Designing a minibinder against a SPOR domain-containing protein

The surface in question is a patch of strands and neighboring loops on a SPOR domain-containing protein from the Bacteroidota/Chlorobiota group. It mixes exposed tryptophans with charged side chains, and an 86-residue helical minibinder covers it, mainly with helix 3 and partly with helix 2. Nothing here comes from a binding experiment: structures and effects alike are computed.

Target sequence: MKLSTLIPLSLILLFTLTQCDQPANDPEPTAEQQAAAEQARQDSLQEVARAEEAARQEALRQQVEAERTTLSYDEEGMYVVQLSAWRSADKAQTMQSYWVDAGFENASVIEVGDESTGEIWFRVRLGRFANEQDADKAVTLLMDDHSTEGWVYHLEDAATIDW

Starting binder: QEEEEDRELTIREAYLILLELFKERIKKKNPDISDEELEDFEEMFYWKFPKMAYKYSKNNKGKNSFNEKDFEEFFEEFIKELRKHQ

Predicted starting complex, target first:
């Protein structure tokens, strides 16, 4: 045992220092060594292929989610989504900031009503949208992701409901 | 002799009339109601009424007023909507 342990260690060092059995002139691989190398190469190619497919599937999932959550705003649009209404300007500004932080950067506060009667409201509103369909997408997103019921109106009708 | 005018209510006028009516009824039934509770009602009322009024307007060729019959029908629907929330 002690001699066997020393002999393997010495033989490894001697083979690295001499040219007689040194792998400097590597013998041709055996058929078994060639098959093992080919299997390792095939395994590596399969692993790369799996990683590439996983990356493609993840990119597709990210694209689908981005399309679902992206809203199409239009500064010339006439459709808006009512988000909330408050007696307090401070509460309305707090809610606007909340929606902006949640990714709805076009959330704004408008003041509506008649100062002479004291009926003043502060509405938090999202927009503008070119058409009702784009605004409806926002309403769906607000409900699905934020449990918030918004509703769509057209700015031509604002005089009938903005008071 | 002047003719009696059959004046339609604007949607805003109807809002103000109904809000005052409901606030008076709430205070009568709950004399100790807090200002915060009443403000909560006003905010809920201001959420539901304009939404329903907009629907009425769209369904009636963009009208921004009520005749007596339309107002009675709208009021009945509005009461039903308030009760669903309760």
């Amino acid at each position: 045992m002690k001699l066997s342990t020393l002999i393997p260690l010495s033989l490894i060092l001697l083979f690295t220092l001499t040219q007689c059995d040194q792998p400097a002139n590597d013998p041709e691989p055996t058929a078994e060594q060639q098959a093992a190398a080919e299997q390792a190469r095939q395994d590596s190619l399969q692993e790369v292929a799996r990683a590439e497919e996983a990356a493609r599937q993840e990119a597709l999932r990210q694209q689908v989610e981005a399309e679902r959550t992206t809203l199409s705003y239009d500064e010339e649009g006439m459709y808006v989504v009512q988000l909330s209404a408050w007696r307090s300007a401070d509460k309305a500004q707090t809610m606007q900031s909340y929606w902006v932080d949640a990714g709805f950067e076009n959330a704004s506060v408008i003041e509506v009503g008649d100062e002479s009667t004291g009926e003043i409201w502060f509405r938090v509103r999202l927009g503008r949208f070119a058409n009702e369909q784009d605004a409806d997408k926002a309403v769906t997103l607000l409900m699905d992701d934020h449990s918030t019921e918004g509703w769509v109106y057209h700015l031509e009708d604002a005089a009938t409901i903005d008071w | 002799q002047e003719e009696e005018e059959d004046r339609e209510l604007t949607i805003r006028e109807a809002y103000l009339i109904l809000l005052e009516l409901f606030k008076e009824r709430i205070k009568k039934k709950n004399p100790d109601i807090s200002d915060e509770e009443l403000e909560d009602f006003e905010e809920m009322f201001y959420w539901k009424f304009p939404k329903m009024a907009y629907k009425y307007s769209k369904n009636n060729k963009g009208k921004n007023s009520f005749n007596e019959k339309d107002f009675e029908e709208f009021f009945e629907e509005f009461i039903k909507e308030l009760r669903k929330h309760q």

Every mutation is in the binder. Each mutant is made from, and compared with, the best design so far, called the template.

1. What does Y54F do in helix 3? Result: predicted binding is weaker, and the template stays. Binder Y54 lies against target W151, Y153, D157 and I161 and hydrogen-bonds to the backbone of target H154. Phenylalanine keeps the ring but lacks the hydroxyl, so the lost polar anchor is a plausible cause, although the mutant's pose is too uncertain to confirm it.

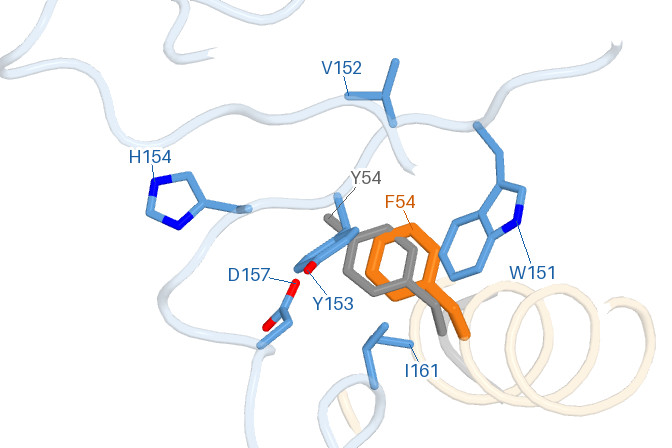
Y54F beside target W151, Y153, H154, D157 and I161, with the old side chain gray, the new one orange and target residues blue. Dashes in these pictures mark polar contacts in a single prediction; the text counts only contacts that most of the models share.

2. How does Y46R, also in helix 3, fare? Result: a large predicted loss, with no reliable pose. Binder Y46 nestles among target A85, W121, R123 and W163, hydrogen-bonding to R123 and the W163 backbone. Arginine would remove the ring from this aromatic pocket and bring a positive charge close to R123, and either could be costly.

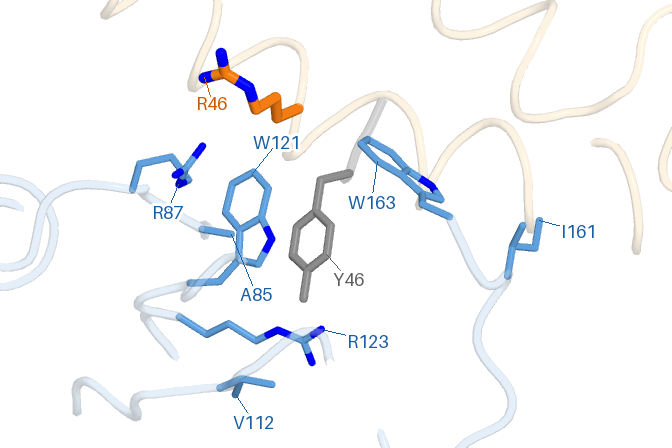
Y46R with target A85, W121, R123 and W163.

3. What comes of L16E + E39Q + Y54F? Result: the mutant comes out ahead in the prediction and becomes the template. In helix 2, binder L16 only grazes target E119, and E16 has no lasting contact. In helix 3, E39 brushes target R87 and K91, whereas Q39 rests against R87. F54 keeps the tyrosine's four packing partners but loses its backbone hydrogen bond. Elsewhere, binder D40 gains a salt bridge to target K91, and binder W47 gives up contact with target Q82 while gaining a hydrogen bond to the L83 backbone. Since Y54F alone is unfavorable, the other mutations probably outweigh it.

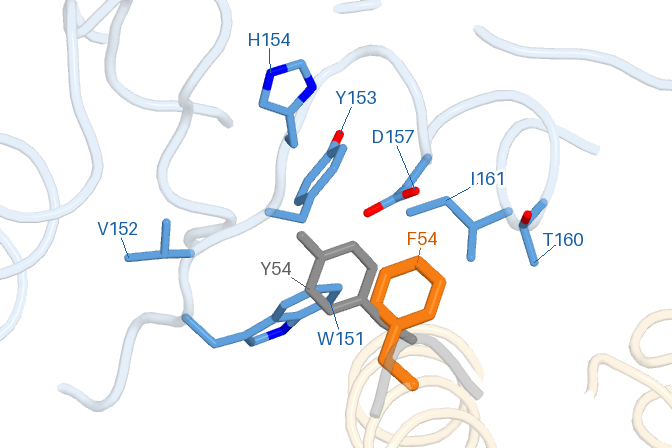
Y54F with target W151, Y153, H154, D157 and I161.

4. What happens with I11Y + R12L + Q39W? Result: the combination is predicted to diminish binding sharply. In the template, helix 2 residue I11 skims target T160 and W163, R12 leans on W163, and Q39 meets target R87. Two bulky rings and a lost charge could disturb both edges of the interface, but with no trustworthy pose the blame cannot be assigned.

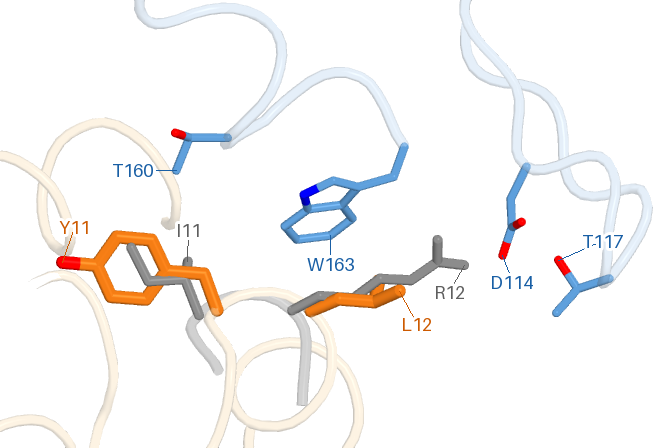
R12L and I11Y, overlaid on the template pose, with target D114, T117, T160 and W163.

5. And the single reversion Q39E? Result: it is computed to be unfavorable, so Q39 stays, and it probably supplies part of the gain in mutant 3. Both side chains lie against target R87, so the contacts do not explain the difference. A glutamate near an arginine looks attractive, yet no salt bridge appears here.

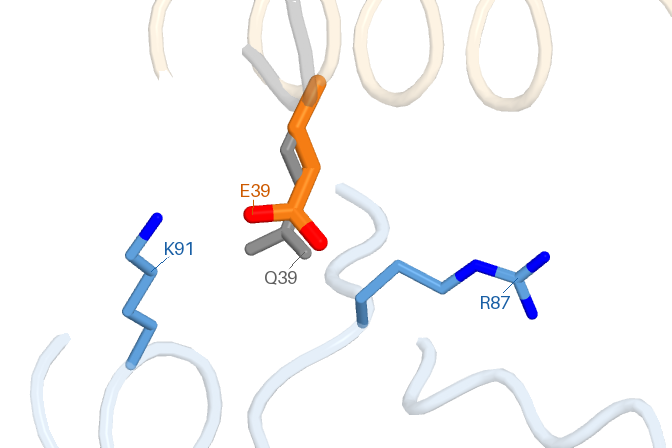
Q39E with target R87 and K91.

6. Where does R12K + Y15H + Y46N lead? Result: predicted binding is much weaker, and no dependable pose emerges. All three original residues touch target W163, and binder Y46 also contacts target A85, W121 and R123. Asparagine and histidine offer less surface than the tyrosines they replace, which may leave the tryptophans poorly covered. That fits mutant 2, though no mutation is isolated here.

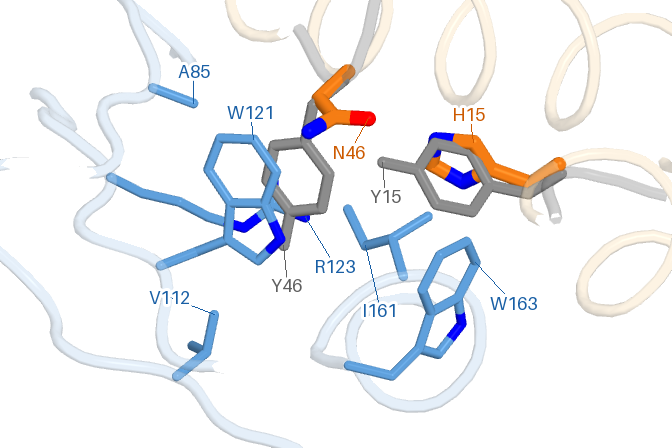
Y46N and Y15H, overlaid on the template pose, with target A85, W121, R123 and W163.

7. What is the effect of R12K + P50G + F54Y? Result: a predicted gain, and all three are carried forward. Binder R12 touches target W163, while K12 has no steady partner in this model. In helix 3, P50 sits against target W151 and I161, and G50 only brushes W151. Y54 keeps the ring contacts and hydrogen-bonds to target D157 and the H154 backbone, and binder K58 gains a salt bridge to D157. The restored hydroxyl is a likely contributor, but this mutant cannot separate the three.

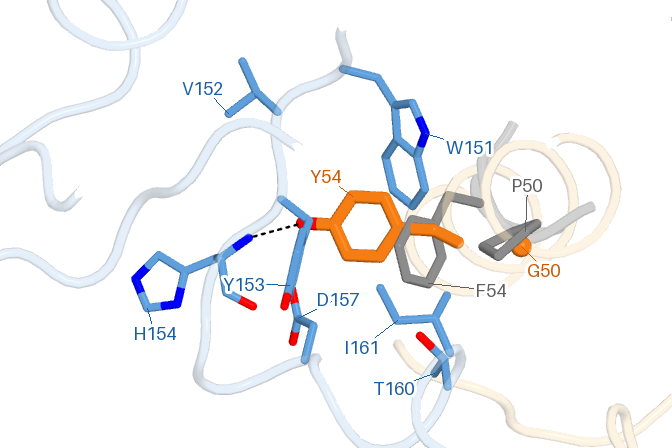
F54Y and P50G with target W151, Y153, H154, D157 and I161.

8. How about K12E + E43D + G50A? Result: this mutant falls far behind in the prediction and cannot be placed with confidence. Binder K12 and G50 make little contact, but E43, in helix 3, lies along target W86 and W121 and hydrogen-bonds to the R87 backbone. Aspartate, one carbon shorter, may not reach. The charge reversal at 12 or the added methyl at 50 could also be responsible.

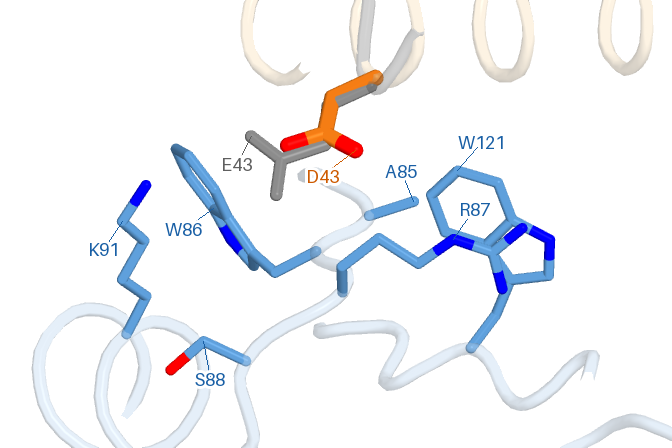
E43D, overlaid on the template pose, with target W86, R87 and W121.

9. What follows from Y46F + K51Y + Q86K? Result: the set is computed to be strongly unfavorable, and its pose is uncertain. Binder Y46 loses the hydroxyl that bonds to target R123 in earlier templates. K51, in helix 3, lies across target W151 and forms a salt bridge with E149, which tyrosine cannot do. Binder Q86, at the chain's end, has no regular contact, so the first two mutations are the likelier causes.

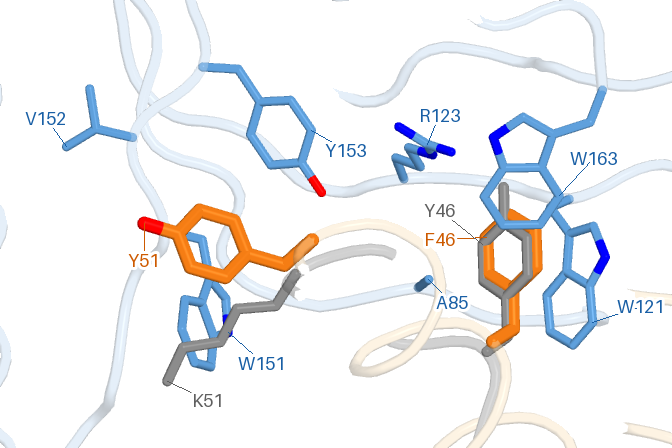
Y46F and K51Y with target A85, W121, R123, W151 and W163.

10. What does Y54F do on the present template? Result: a large predicted loss, with no well-defined pose. Binder Y54 here hydrogen-bonds to both target D157 and the H154 backbone, and removing one oxygen atom plausibly costs both bonds. This agrees with mutant 1 and supports a role for the tyrosine in the gain of mutant 7.

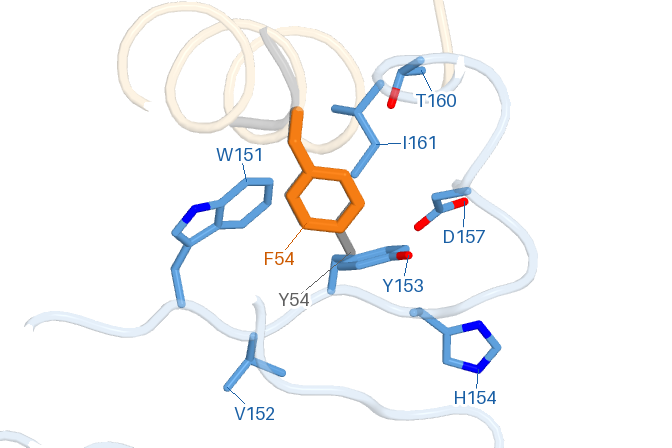
Y54F, overlaid on the template pose, with target W151, Y153, H154 and D157.

11. What about I11E in helix 2? Result: predicted binding is far weaker, and the binder is no longer reliably placed. Binder I11 makes only glancing contact with target W163, too little to explain the effect. Glutamate might be repelled by the target's acidic tail, or it might upset the binder's own helix packing.

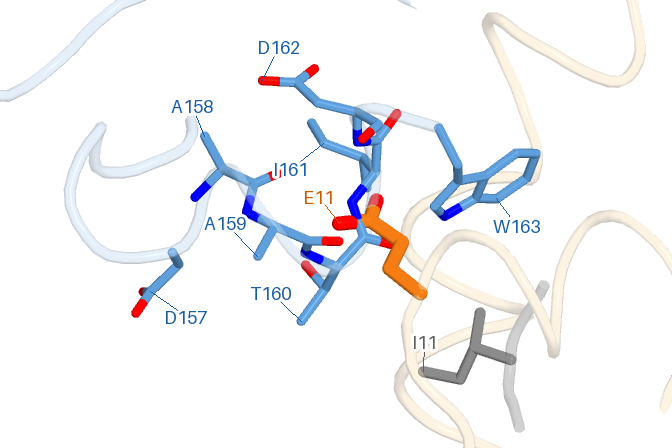
I11E, overlaid on the template pose, with target D157, T160, D162 and W163.

12. Does K58R in helix 3 matter? Result: predicted binding is essentially unchanged, and the template keeps its lysine. Binder K58 pairs with target D157, whereas R58 pairs with target E132. Meanwhile binder Y46 gains a hydrogen bond to the target W163 backbone, and binder W47 loses packing against target L83. One salt bridge apparently substitutes for the other.

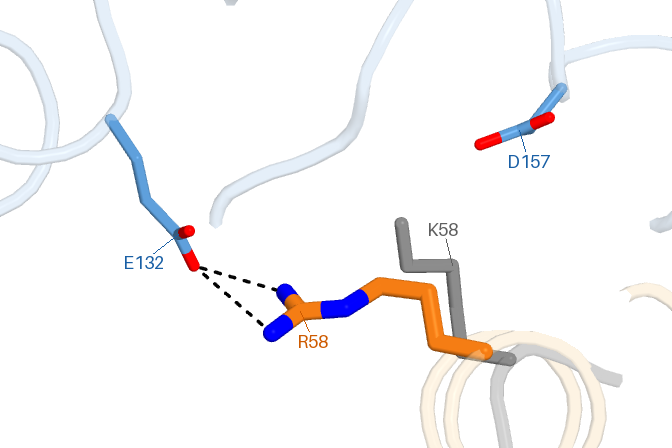
K58R with target E132 and D157.

13. How does F49Y + K51R + S57R, all in helix 3, compare? Result: it comes out well behind in the prediction. Binder Y49 touches target W163 as F49 does, R51 keeps the lysine's partners, target E149 and W151, and R57 reaches target A159 where serine has no steady contact. Binder E43 even gains a salt bridge to target K91. However, binder W47 loses its hydrogen bond to the target L83 backbone, and binder K58 its bridge to target D157. The larger side chains may shift the helix, but the contacts do not clearly account for so large a drop.

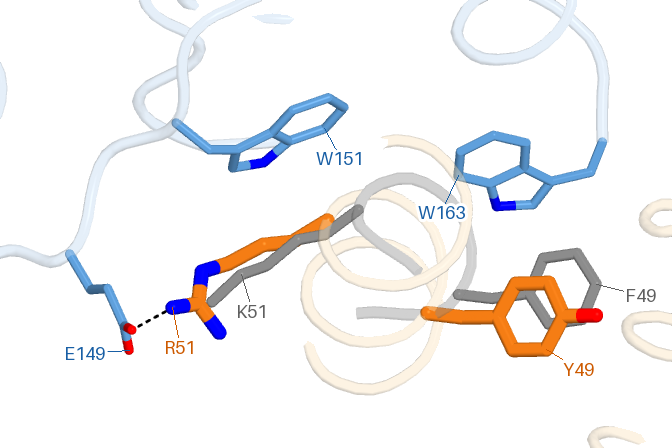
K51R and F49Y with target E149, W151 and W163.

14. What is the outcome of Y15A in helix 2? Result: it is predicted to diminish binding greatly. Binder A15 still touches target W163, but a methyl group covers far less of it than a ring does. Other contacts move too: binder Y46 leaves target A85, and binder W47 loses its bond to the target L83 backbone. The tyrosine may therefore both cover W163 and help seat helix 3.

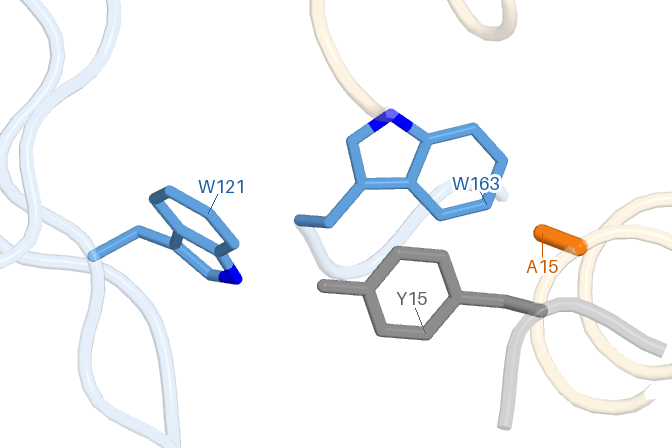
Y15A with target W121 and W163.

15. What does W47F do in helix 3? Result: it is predicted to boost binding and is kept. Binder W47 contacts target L83, S84, E149 and W151 and hydrogen-bonds to the L83 backbone. F47 gives up that bond and E149, fitting against Q82, L83, S84 and W151. Binder Y46 gains a hydrogen bond to the target W163 backbone, binder K58 settles against target D157, and binder H85 bonds to target E149. The smaller ring may let its neighbors seat better, repaying the lost bond.

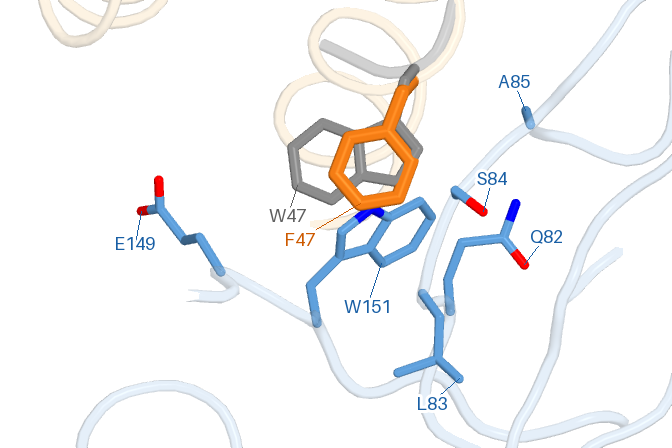
W47F with target Q82, L83, S84, E149 and W151.

Mutant 15 is the best design overall. It carries R12K + L16E + E39Q + W47F + P50G, its interface is modelled with confidence, and its predicted binding is much stronger than that of the starting binder.

Final binder: QEEEEDRELTIKEAYEILLELFKERIKKKNPDISDEELQDFEEMFYFKFGKMAYKYSKNNKGKNSFNEKDFEEFFEEFIKELRKHQ

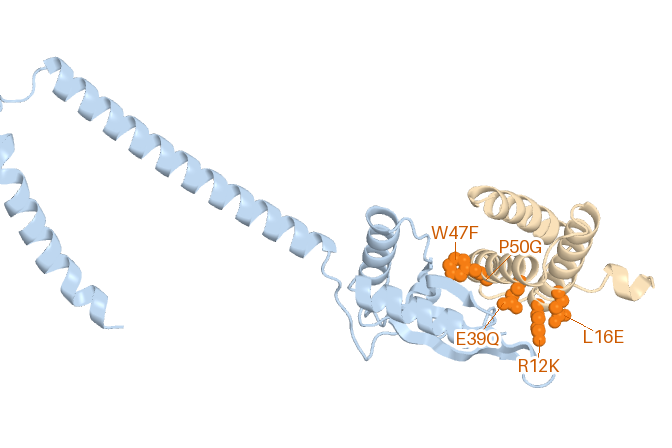
The whole final complex, target pale blue and binder pale orange, with side chains that differ from the start as orange spheres.

So what does this target want? The predictions favor a row of aromatic side chains on binder helix 3: tyrosine at 46 between target W121, R123 and W163, phenylalanine over tryptophan at 47 against target Q82 to S84 and W151, and tyrosine at 54, whose hydroxyl reaches the target H154 backbone. Binder Y15 and F49 help cover target W163.

Around this core, the favored design places binder D40 by target K91, E42 and E43 by target R87, and K51 by target E149. Neutral glutamine is preferred to glutamate at binder position 39, and either lysine or arginine serves at 58. The predictions argue against removing the hydroxyl at 54, replacing the ring at 15 or 46, or putting an acid at 11. Shortening E43 and replacing K51 are also suspect, though both are tested only alongside other mutations.